The target was an AsnC family transcriptional regulator from an unclassified Thermofilum.

Target sequence: MLHVIEVRKPITAYLLATVRTGKEYETLELIRSMKGVKEALITYGLWDLVVKIEVDNLTELDKIISDIRGIEWIERTTTLIGV

Starting nanobody, numbered sequentially along the chain: QVQLVESGGGLVQAGGSLRLSCAASGFTFSSHAMYWYRQAPGKEREWVAAIFIGGGGTRYADSVKGRFTISRDNAKNTVYLQMNSLKPEDTAVYYCNVIRWYDDYSKGSYWGQGTQVTVSA

Predicted starting complex, target first:
Amino acid sequence: MLHVIEVRKPITAYLLATVRTGKEYETLELIRSMKGVKEALITYGLWDLVVKIEVDNLTELDKIISDIRGIEWIERTTTLIGV
Amino acid sequence: QVQLVESGGGLVQAGGSLRLSCAASGFTFSSHAMYWYRQAPGKEREWVAAIFIGGGGTRYADSVKGRFTISRDNAKNTVYLQMNSLKPEDTAVYYCNVIRWYDDYSKGSYWGQGTQVTVSA
Repeated sequence: MLHVIEVRKPITAYLLATVRTGKEYETLELIRSMKGVKEALITYGLWDLVVKIEVDNLTELDKIISDIRGIEWIERTTTLIGV
Repeated sequence: QVQLVESGGGLVQAGGSLRLSCAASGFTFSSHAMYWYRQAPGKEREWVAAIFIGGGGTRYADSVKGRFTISRDNAKNTVYLQMNSLKPEDTAVYYCNVIRWYDDYSKGSYWGQGTQVTVSA
């Protein structure tokens, strides 16, 4: 097996969430502090929060998603992974 | 079933130290972020510290930053809160917390019974 140098492509994902009324900024502060989070915005509409995540691999993506999902004030969430 | 049991609270003079422990069972501890919260009488419960499993490390509320340290031992399924330079305003019941998602639509929020910390002047 040749020693192959692979080109690493960052994975981009967007996490959408609803947040308990009155806890939006506290949740945002926790999320913005996380390594791999590039942007986090409070939004109007069906979702209260949109988080842009960039990481090197799916394992790190799963860890960050799990960390965000562990915040008590997150009520619903879904993640869209870029291809 | 998920169980969280806090311990290590007590009465301490201002400037003193305490180390809280939270023993966890009933879930895969190493795959979950863990949180400490506290609630003083007549106040809303407030977040104190978090320990993440991703690249985020640890985070602290401004009121405790530099004085408190959260850590975990995955082999013992235990999260800790080392509290130094304690102040009377740190007096509260301290809770550990974990959120577990069962599917895309449902989650459980799990809290221990809490451990009392009282800091006298």

All structures and outcomes here were computed, and none was measured in a laboratory.

## Trial 1: Positions 35 and 52

Modelled with the target, the variant carrying Tyr35 to Glu and Phe52 to Pro seemed a far weaker binder than the starting design, which remained the incumbent. In CDR1, Tyr35 had rested against the target's Gly70 and Ile71 and hydrogen-bonded to its Asp67 backbone. In CDR2, Phe52 had covered target Met34 and Asp67. The variant could not be placed reliably, perhaps because both aromatic rings were gone.

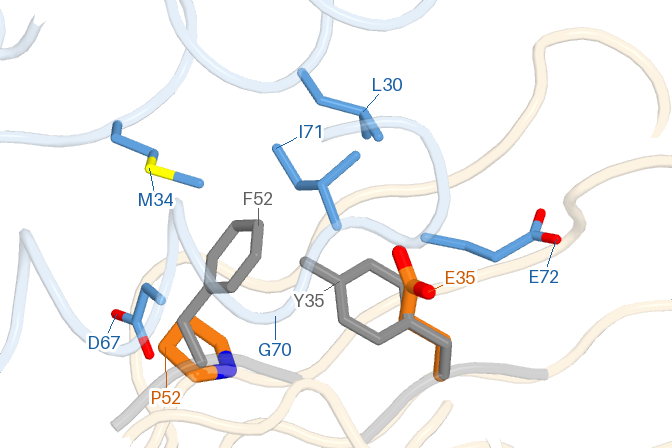
Tyr35 to Glu and Phe52 to Pro on the incumbent's pose, with old side chains gray, new ones orange and target residues, including Met34, Asp67 and Ile71, blue. In every panel, a dashed line is a polar contact in that particular model; the text follows the consensus of the predictions, so the two can differ.

## Trial 2: Positions 54 and 101

Were Gly54 to Tyr and Trp101 to Tyr adopted, the prediction ran, the target would be held more weakly. Tyr54 gained target contacts, including Glu60, Lys63 and Ile64. In CDR3, however, Trp101 had spread across the target's Arg69 and Ile74 through Thr77, while Tyr101 reached only Arg69 and the Ile74 backbone. Losing the broad indole probably outweighed the gain.

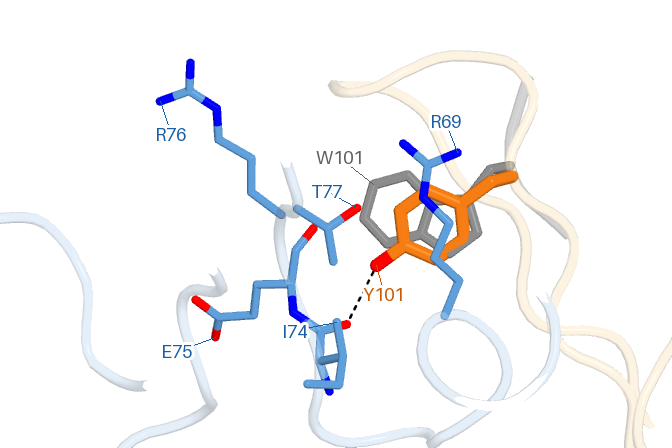
Trp101 to Tyr beside target Arg69 and Ile74 through Thr77.

## Trial 3: Positions 99 and 107

With Ile99 to Leu and Lys107 to Arg, the complex was expected to be less stable. Both CDR3 positions kept their target partners: Gly70 and Glu72 for Leu99, and the backbone of Glu72 and Ile74 for Arg107. The new arginine also approached the target's Arg20, so repulsion may have contributed.

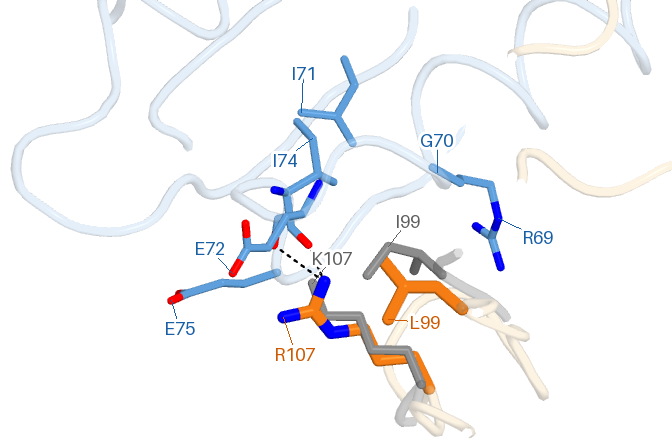
Ile99 to Leu and Lys107 to Arg near target Gly70, Glu72 and Ile74.

## Trial 4: Positions 53 and 99

Against the incumbent, Ile53 to Ser and Ile99 to His were predicted to make a much poorer binder. Ser53 traded packing against target Lys63 for a side-chain hydrogen bond to Asp67. His99 left the target's Gly70 and Glu72 and only grazed Ser66 and Arg69. The binder shifted, losing hydrogen bonds from its Tyr35, Gly54 and Arg59, possibly because a polar ring fitted badly where an aliphatic side chain had sat.

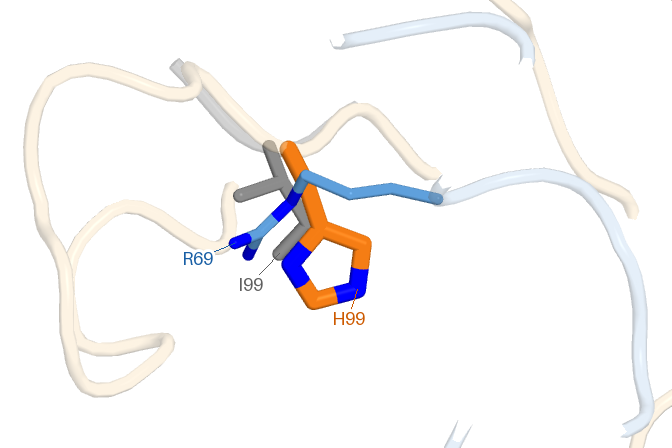
Ile99 to His near target Arg69, with the old binder laid onto the new pose.

## Trial 5: Positions 54 and 59

Engineered into the incumbent, Gly54 to Ala and Arg59 to Leu roughly preserved predicted binding and were not kept. Ala54 added packing against target Lys63 and Ile64. Leu59 touched target Leu30 and Ser33 but could not make arginine's hydrogen bonds to Ser33. Gain and loss may have cancelled.

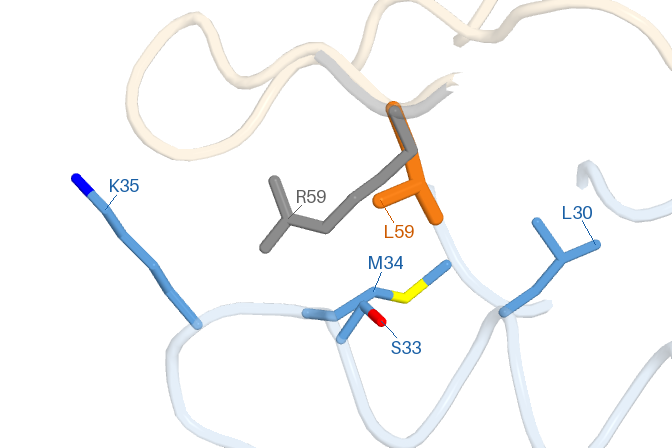
Arg59 to Leu beside target Leu30 and Ser33.

## Trial 6: Positions 35 and 55

The modelled variant with Tyr35 to Leu and Gly55 to Tyr appeared to bind far more weakly. No dependable arrangement emerged. Leucine lacked the ring that had met target Gly70 and Ile71, while Tyr55 added bulk where glycine had just brushed target Lys35. Either could have been responsible.

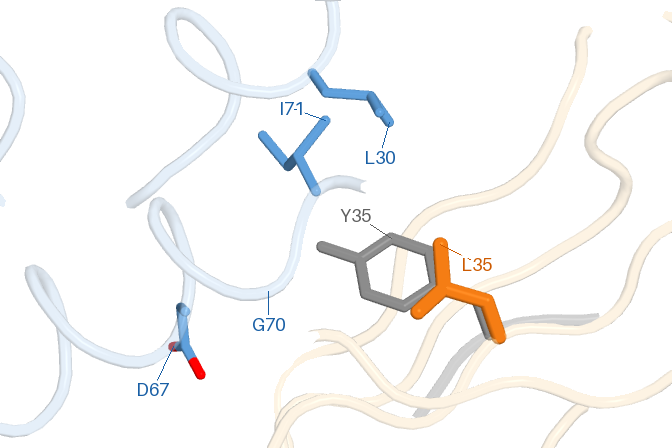
Tyr35 to Leu on the incumbent's pose, near target Asp67, Gly70 and Ile71.

## Trial 7: Position 104

If Asp104 to Gly were adopted, the predicted hold on the target would be about equally tight, so the incumbent stayed. This CDR3 residue only skimmed target Thr77 in either form, suggesting that its side chain mattered little. Elsewhere, binder Tyr37 gained contact with target Glu72, while binder Trp101 lost some packing.

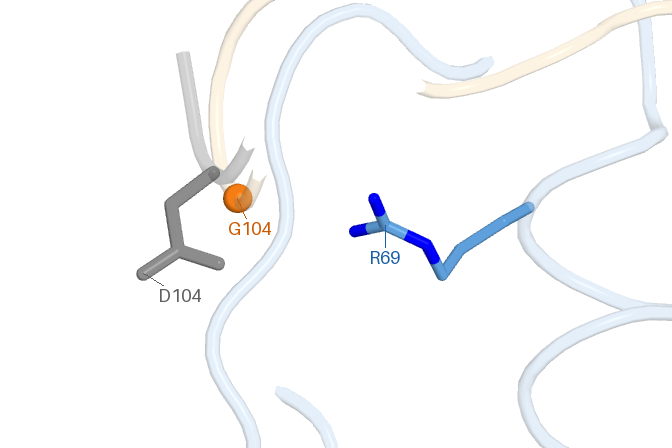
Asp104 to Gly near target Arg69.

## Trial 8: Positions 59 and 109

Once the binder acquired Arg59 to Tyr and Ser109 to His, the computed complex was less stable. Tyr59 retained the hydrogen bonds to target Ser33, and His109 leaned on target Glu72, which serine had scarcely reached. Binder Trp101 lost touch with target Thr77, but that had also happened in neutral trials, so the contacts did not explain the decline.

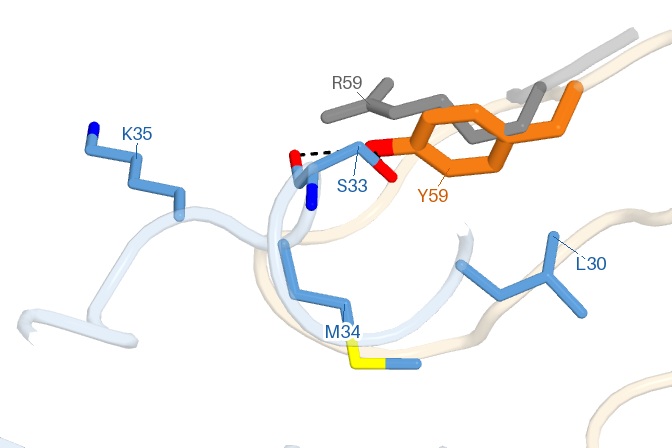
Arg59 to Tyr beside target Leu30, Ser33 and Met34.

## Trial 9: Position 52

Phe52 to Glu alone was predicted to leave a far poorer binder than the incumbent. Glu52 formed a salt bridge with target Lys63, but gave up target Met34 and brought its negative charge close to target Asp67. The binder's Tyr35 and Gly54 also lost their hydrogen bonds to Asp67. A new ion pair apparently could not repay lost hydrophobic packing and added repulsion.

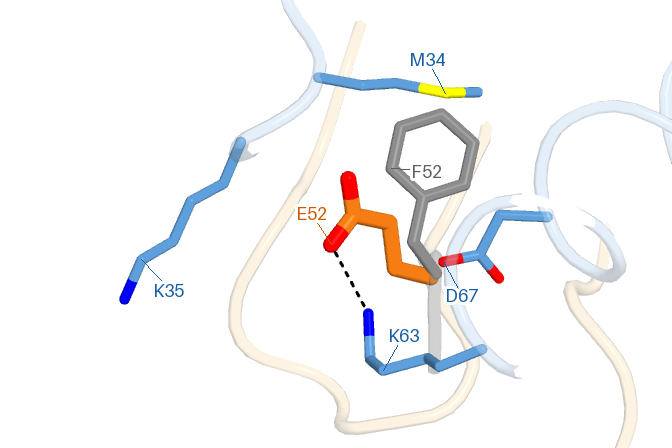
Phe52 to Glu among target Met34, Lys63 and Asp67.

## Trial 10: Positions 35 and 101

Built into the incumbent, Tyr35 to Leu and Trp101 to Asp greatly loosened predicted binding. The variant's placement was too uncertain to read. A small, charged aspartate seemed unlikely to replace tryptophan's broad contact with the target's strand, though losing the ring at binder position 35 may have hurt too.

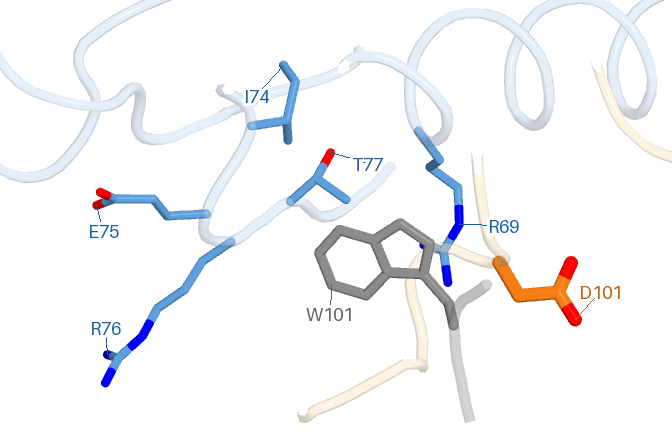
Trp101 to Asp on the incumbent's pose, beside target Arg69 and Ile74 through Thr77.

## Trial 11: Positions 55 and 99

The variant with Gly55 to Asp and Ile99 to Val, modelled in the complex, seemed a stronger binder and became the incumbent. Asp55 settled against target Lys35, where glycine had hardly made contact, plausibly helped by their opposite charges. The shorter Val99 kept target Gly70 but let go of Glu72. Neither change was tested alone, so the credit could not be divided.

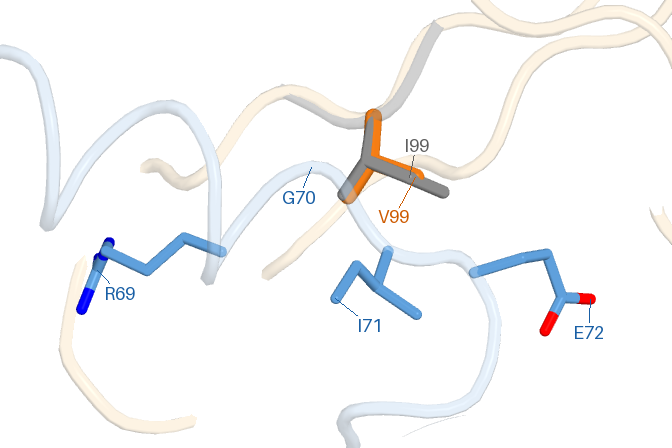
Ile99 to Val beside target Gly70 and Glu72.

## Trial 12: Positions 33 and 107

With Ala33 to Trp and Lys107 to Asn adopted, the target was expected to be held far more weakly. No trustworthy complex resulted. Ala33 had sat against target Asp67, probably leaving little room for tryptophan. Asparagine may also have been too short to reproduce lysine's hydrogen bonds to the target backbone at Glu72 and Ile74.

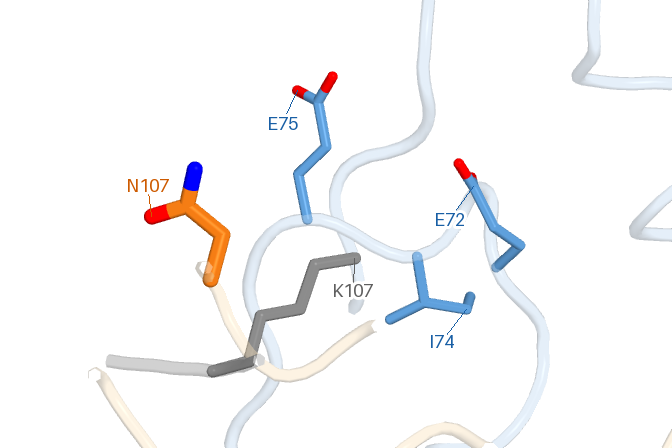
Lys107 to Asn on the incumbent's pose, near target Glu72 and Ile74.

## Trial 13: Positions 35 and 53

Given Tyr35 to Phe and Ile53 to Thr, the complex was predicted to be more stable, and both changes were carried forward. Phe35 lost the hydrogen bond to the target's Asp67 backbone but still covered Gly70 and Ile71, suggesting that the ring mattered more than the hydroxyl. Thr53 left target Lys63 to pack against Asp67 and form a side-chain hydrogen bond with it. Serine had made that bond in trial 4, so the bond alone did not guarantee a gain. Among other adjustments, binder Gly54 lost its backbone bond to Asp67.

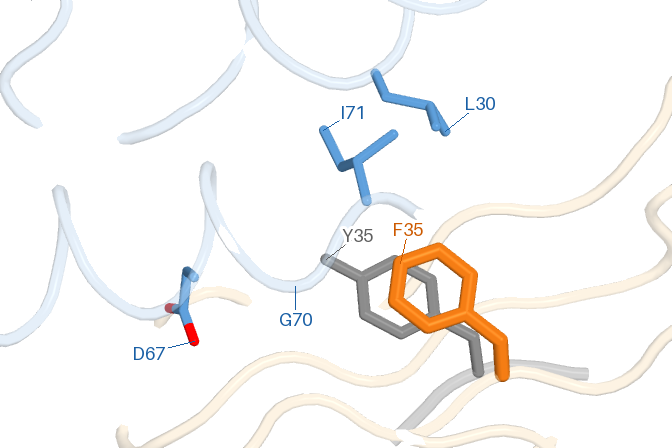
Tyr35 to Phe beside target Asp67, Gly70 and Ile71.

## Trial 14: Position 33

Against the incumbent, Ala33 to Ser was predicted to leave binding essentially unchanged, and it was not retained. Serine turned a glancing contact with target Asp67 into a hydrogen bond. Perhaps offsetting this, binder Thr53 lost its packing there and binder Ser31 lost its bond to target Ser66.

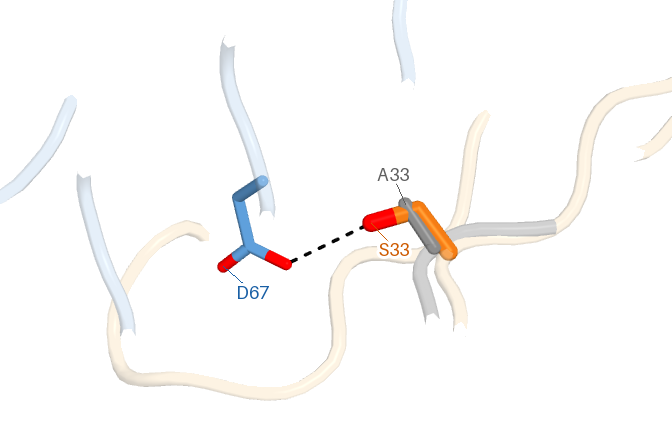
Ala33 to Ser beside target Asp67.

## Trial 15: Position 54

Introduced into the incumbent, Gly54 to Val tightened predicted binding and was kept. Glycine had been making no consistent contact, whereas Val54 nestled against target Lys63 and Ile64 and restored the backbone hydrogen bond to Asp67. This single change suggested that the patch rewarded hydrophobic cover. Alanine and tyrosine had reached it too, but their companion changes may have masked any benefit.

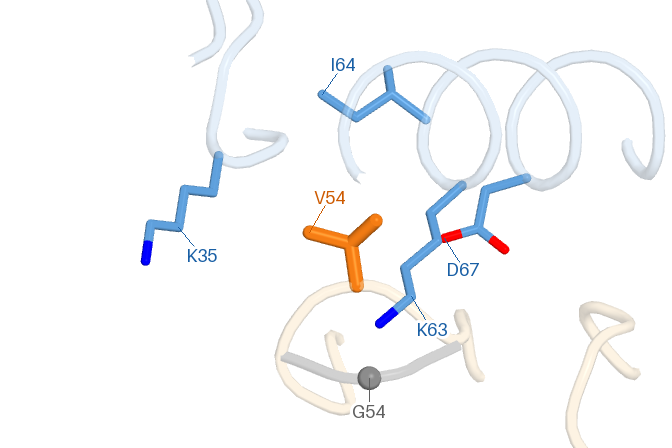
Gly54 to Val near target Lys63, Ile64 and Asp67, with the old binder laid onto the new pose.

## Trial 16: Positions 103 and 104

The modelled variant with Asp103 to Ser and Asp104 to Ser seemed no different as a binder, and the incumbent stood. Position 103 bonded to target Arg69 through its backbone, which serine could do equally well. Position 104 remained at the fringe of the interface.

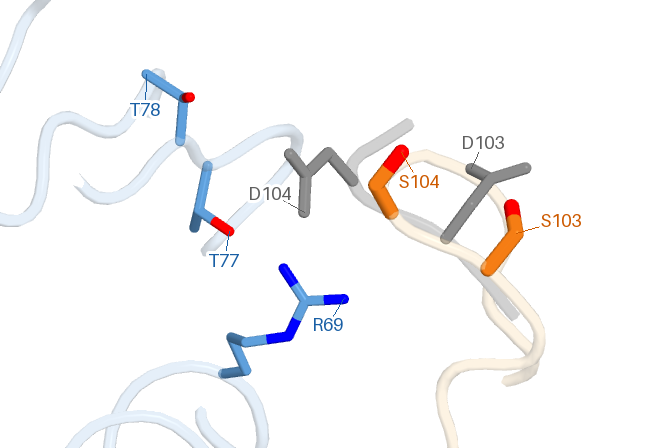
Asp103 to Ser and Asp104 to Ser near target Arg69 and Thr77.

## Trial 17: Position 109

Were Ser109 to Gly adopted, the predicted grip on the target would be far weaker. In the incumbent, Ser109 now hydrogen-bonded to target Glu72, and the variant found no convincing binding position. Glycine removed the hydroxyl and may also have made CDR3 too flexible.

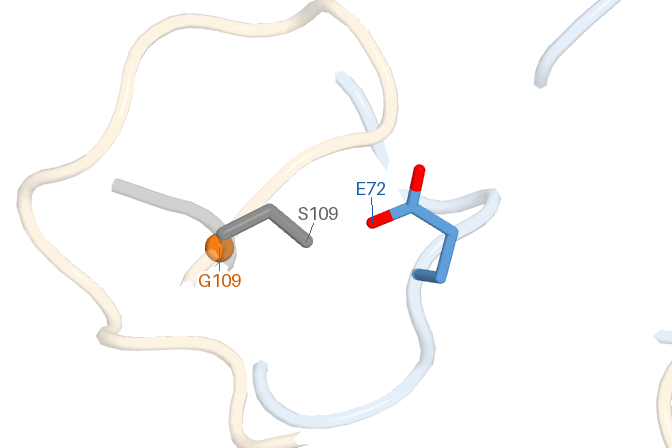
Ser109 to Gly on the incumbent's pose, beside target Glu72.

## Trial 18: Positions 52 and 109

With Phe52 to Leu and Ser109 to Arg, the complex was computed to be far less stable, and its geometry was uncertain. Leucine may have underfilled the space where phenylalanine met target Met34, Asp67 and Ile71. Arginine, although opposite in charge to target Glu72, may have been too large for serine's place.

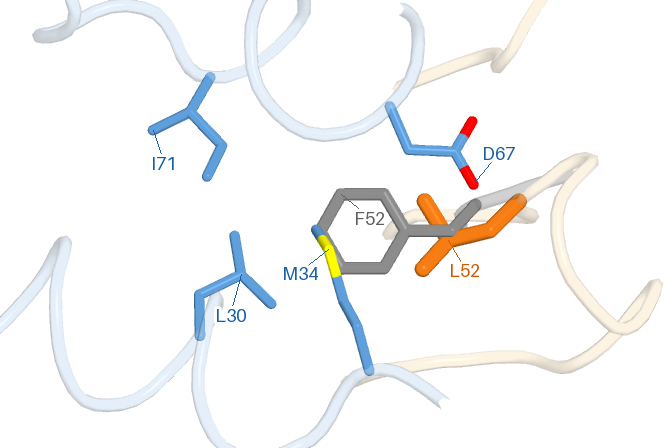
Phe52 to Leu among target Met34, Asp67 and Ile71.

## The resulting design

The best design combined Tyr35 to Phe, Ile53 to Thr, Gly54 to Val, Gly55 to Asp and Ile99 to Val, and was predicted to bind far better than the start.

Final sequence: QVQLVESGGGLVQAGGSLRLSCAASGFTFSSHAMFWYRQAPGKEREWVAAIFTVDGGTRYADSVKGRFTISRDNAKNTVYLQMNSLKPEDTAVYYCNVVRWYDDYSKGSYWGQGTQVTVSA

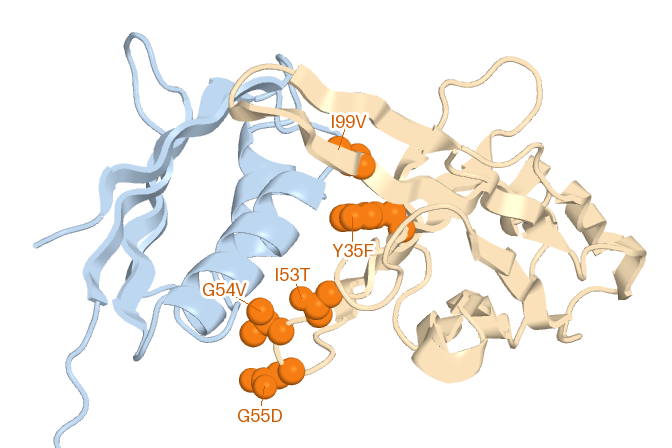
The final complex, with the target pale blue, the binder pale orange and side chains that differ from the start as orange spheres.

Against this target, the predictions favored aromatic rings at binder positions 35 and 52, covering the target around Met34, Asp67, Gly70 and Ile71, and tryptophan at 101, spanning target Arg69 and Ile74 through Arg76. In CDR2, they favored Thr53 bonding to target Asp67, a compact hydrophobic Val54 against target Lys63 and Ile64, and Asp55, which ended in a salt bridge with target Lys35. In CDR3, they favored a small aliphatic Val99 on target Gly70, with Lys107 and Ser109 retained for hydrogen bonds around target Glu72. Of the adopted changes, only Val54 was shown to help on its own.

Binder positions 103 and 104 tolerated smaller, uncharged residues, and 33 accepted serine. The clearest changes to avoid, by these predictions, were an acid at 52 and glycine at 109. Paired changes also cautioned, less decisively, against losing the ring at 35, shrinking 101, or placing a bulky residue at 33, 99 or 109.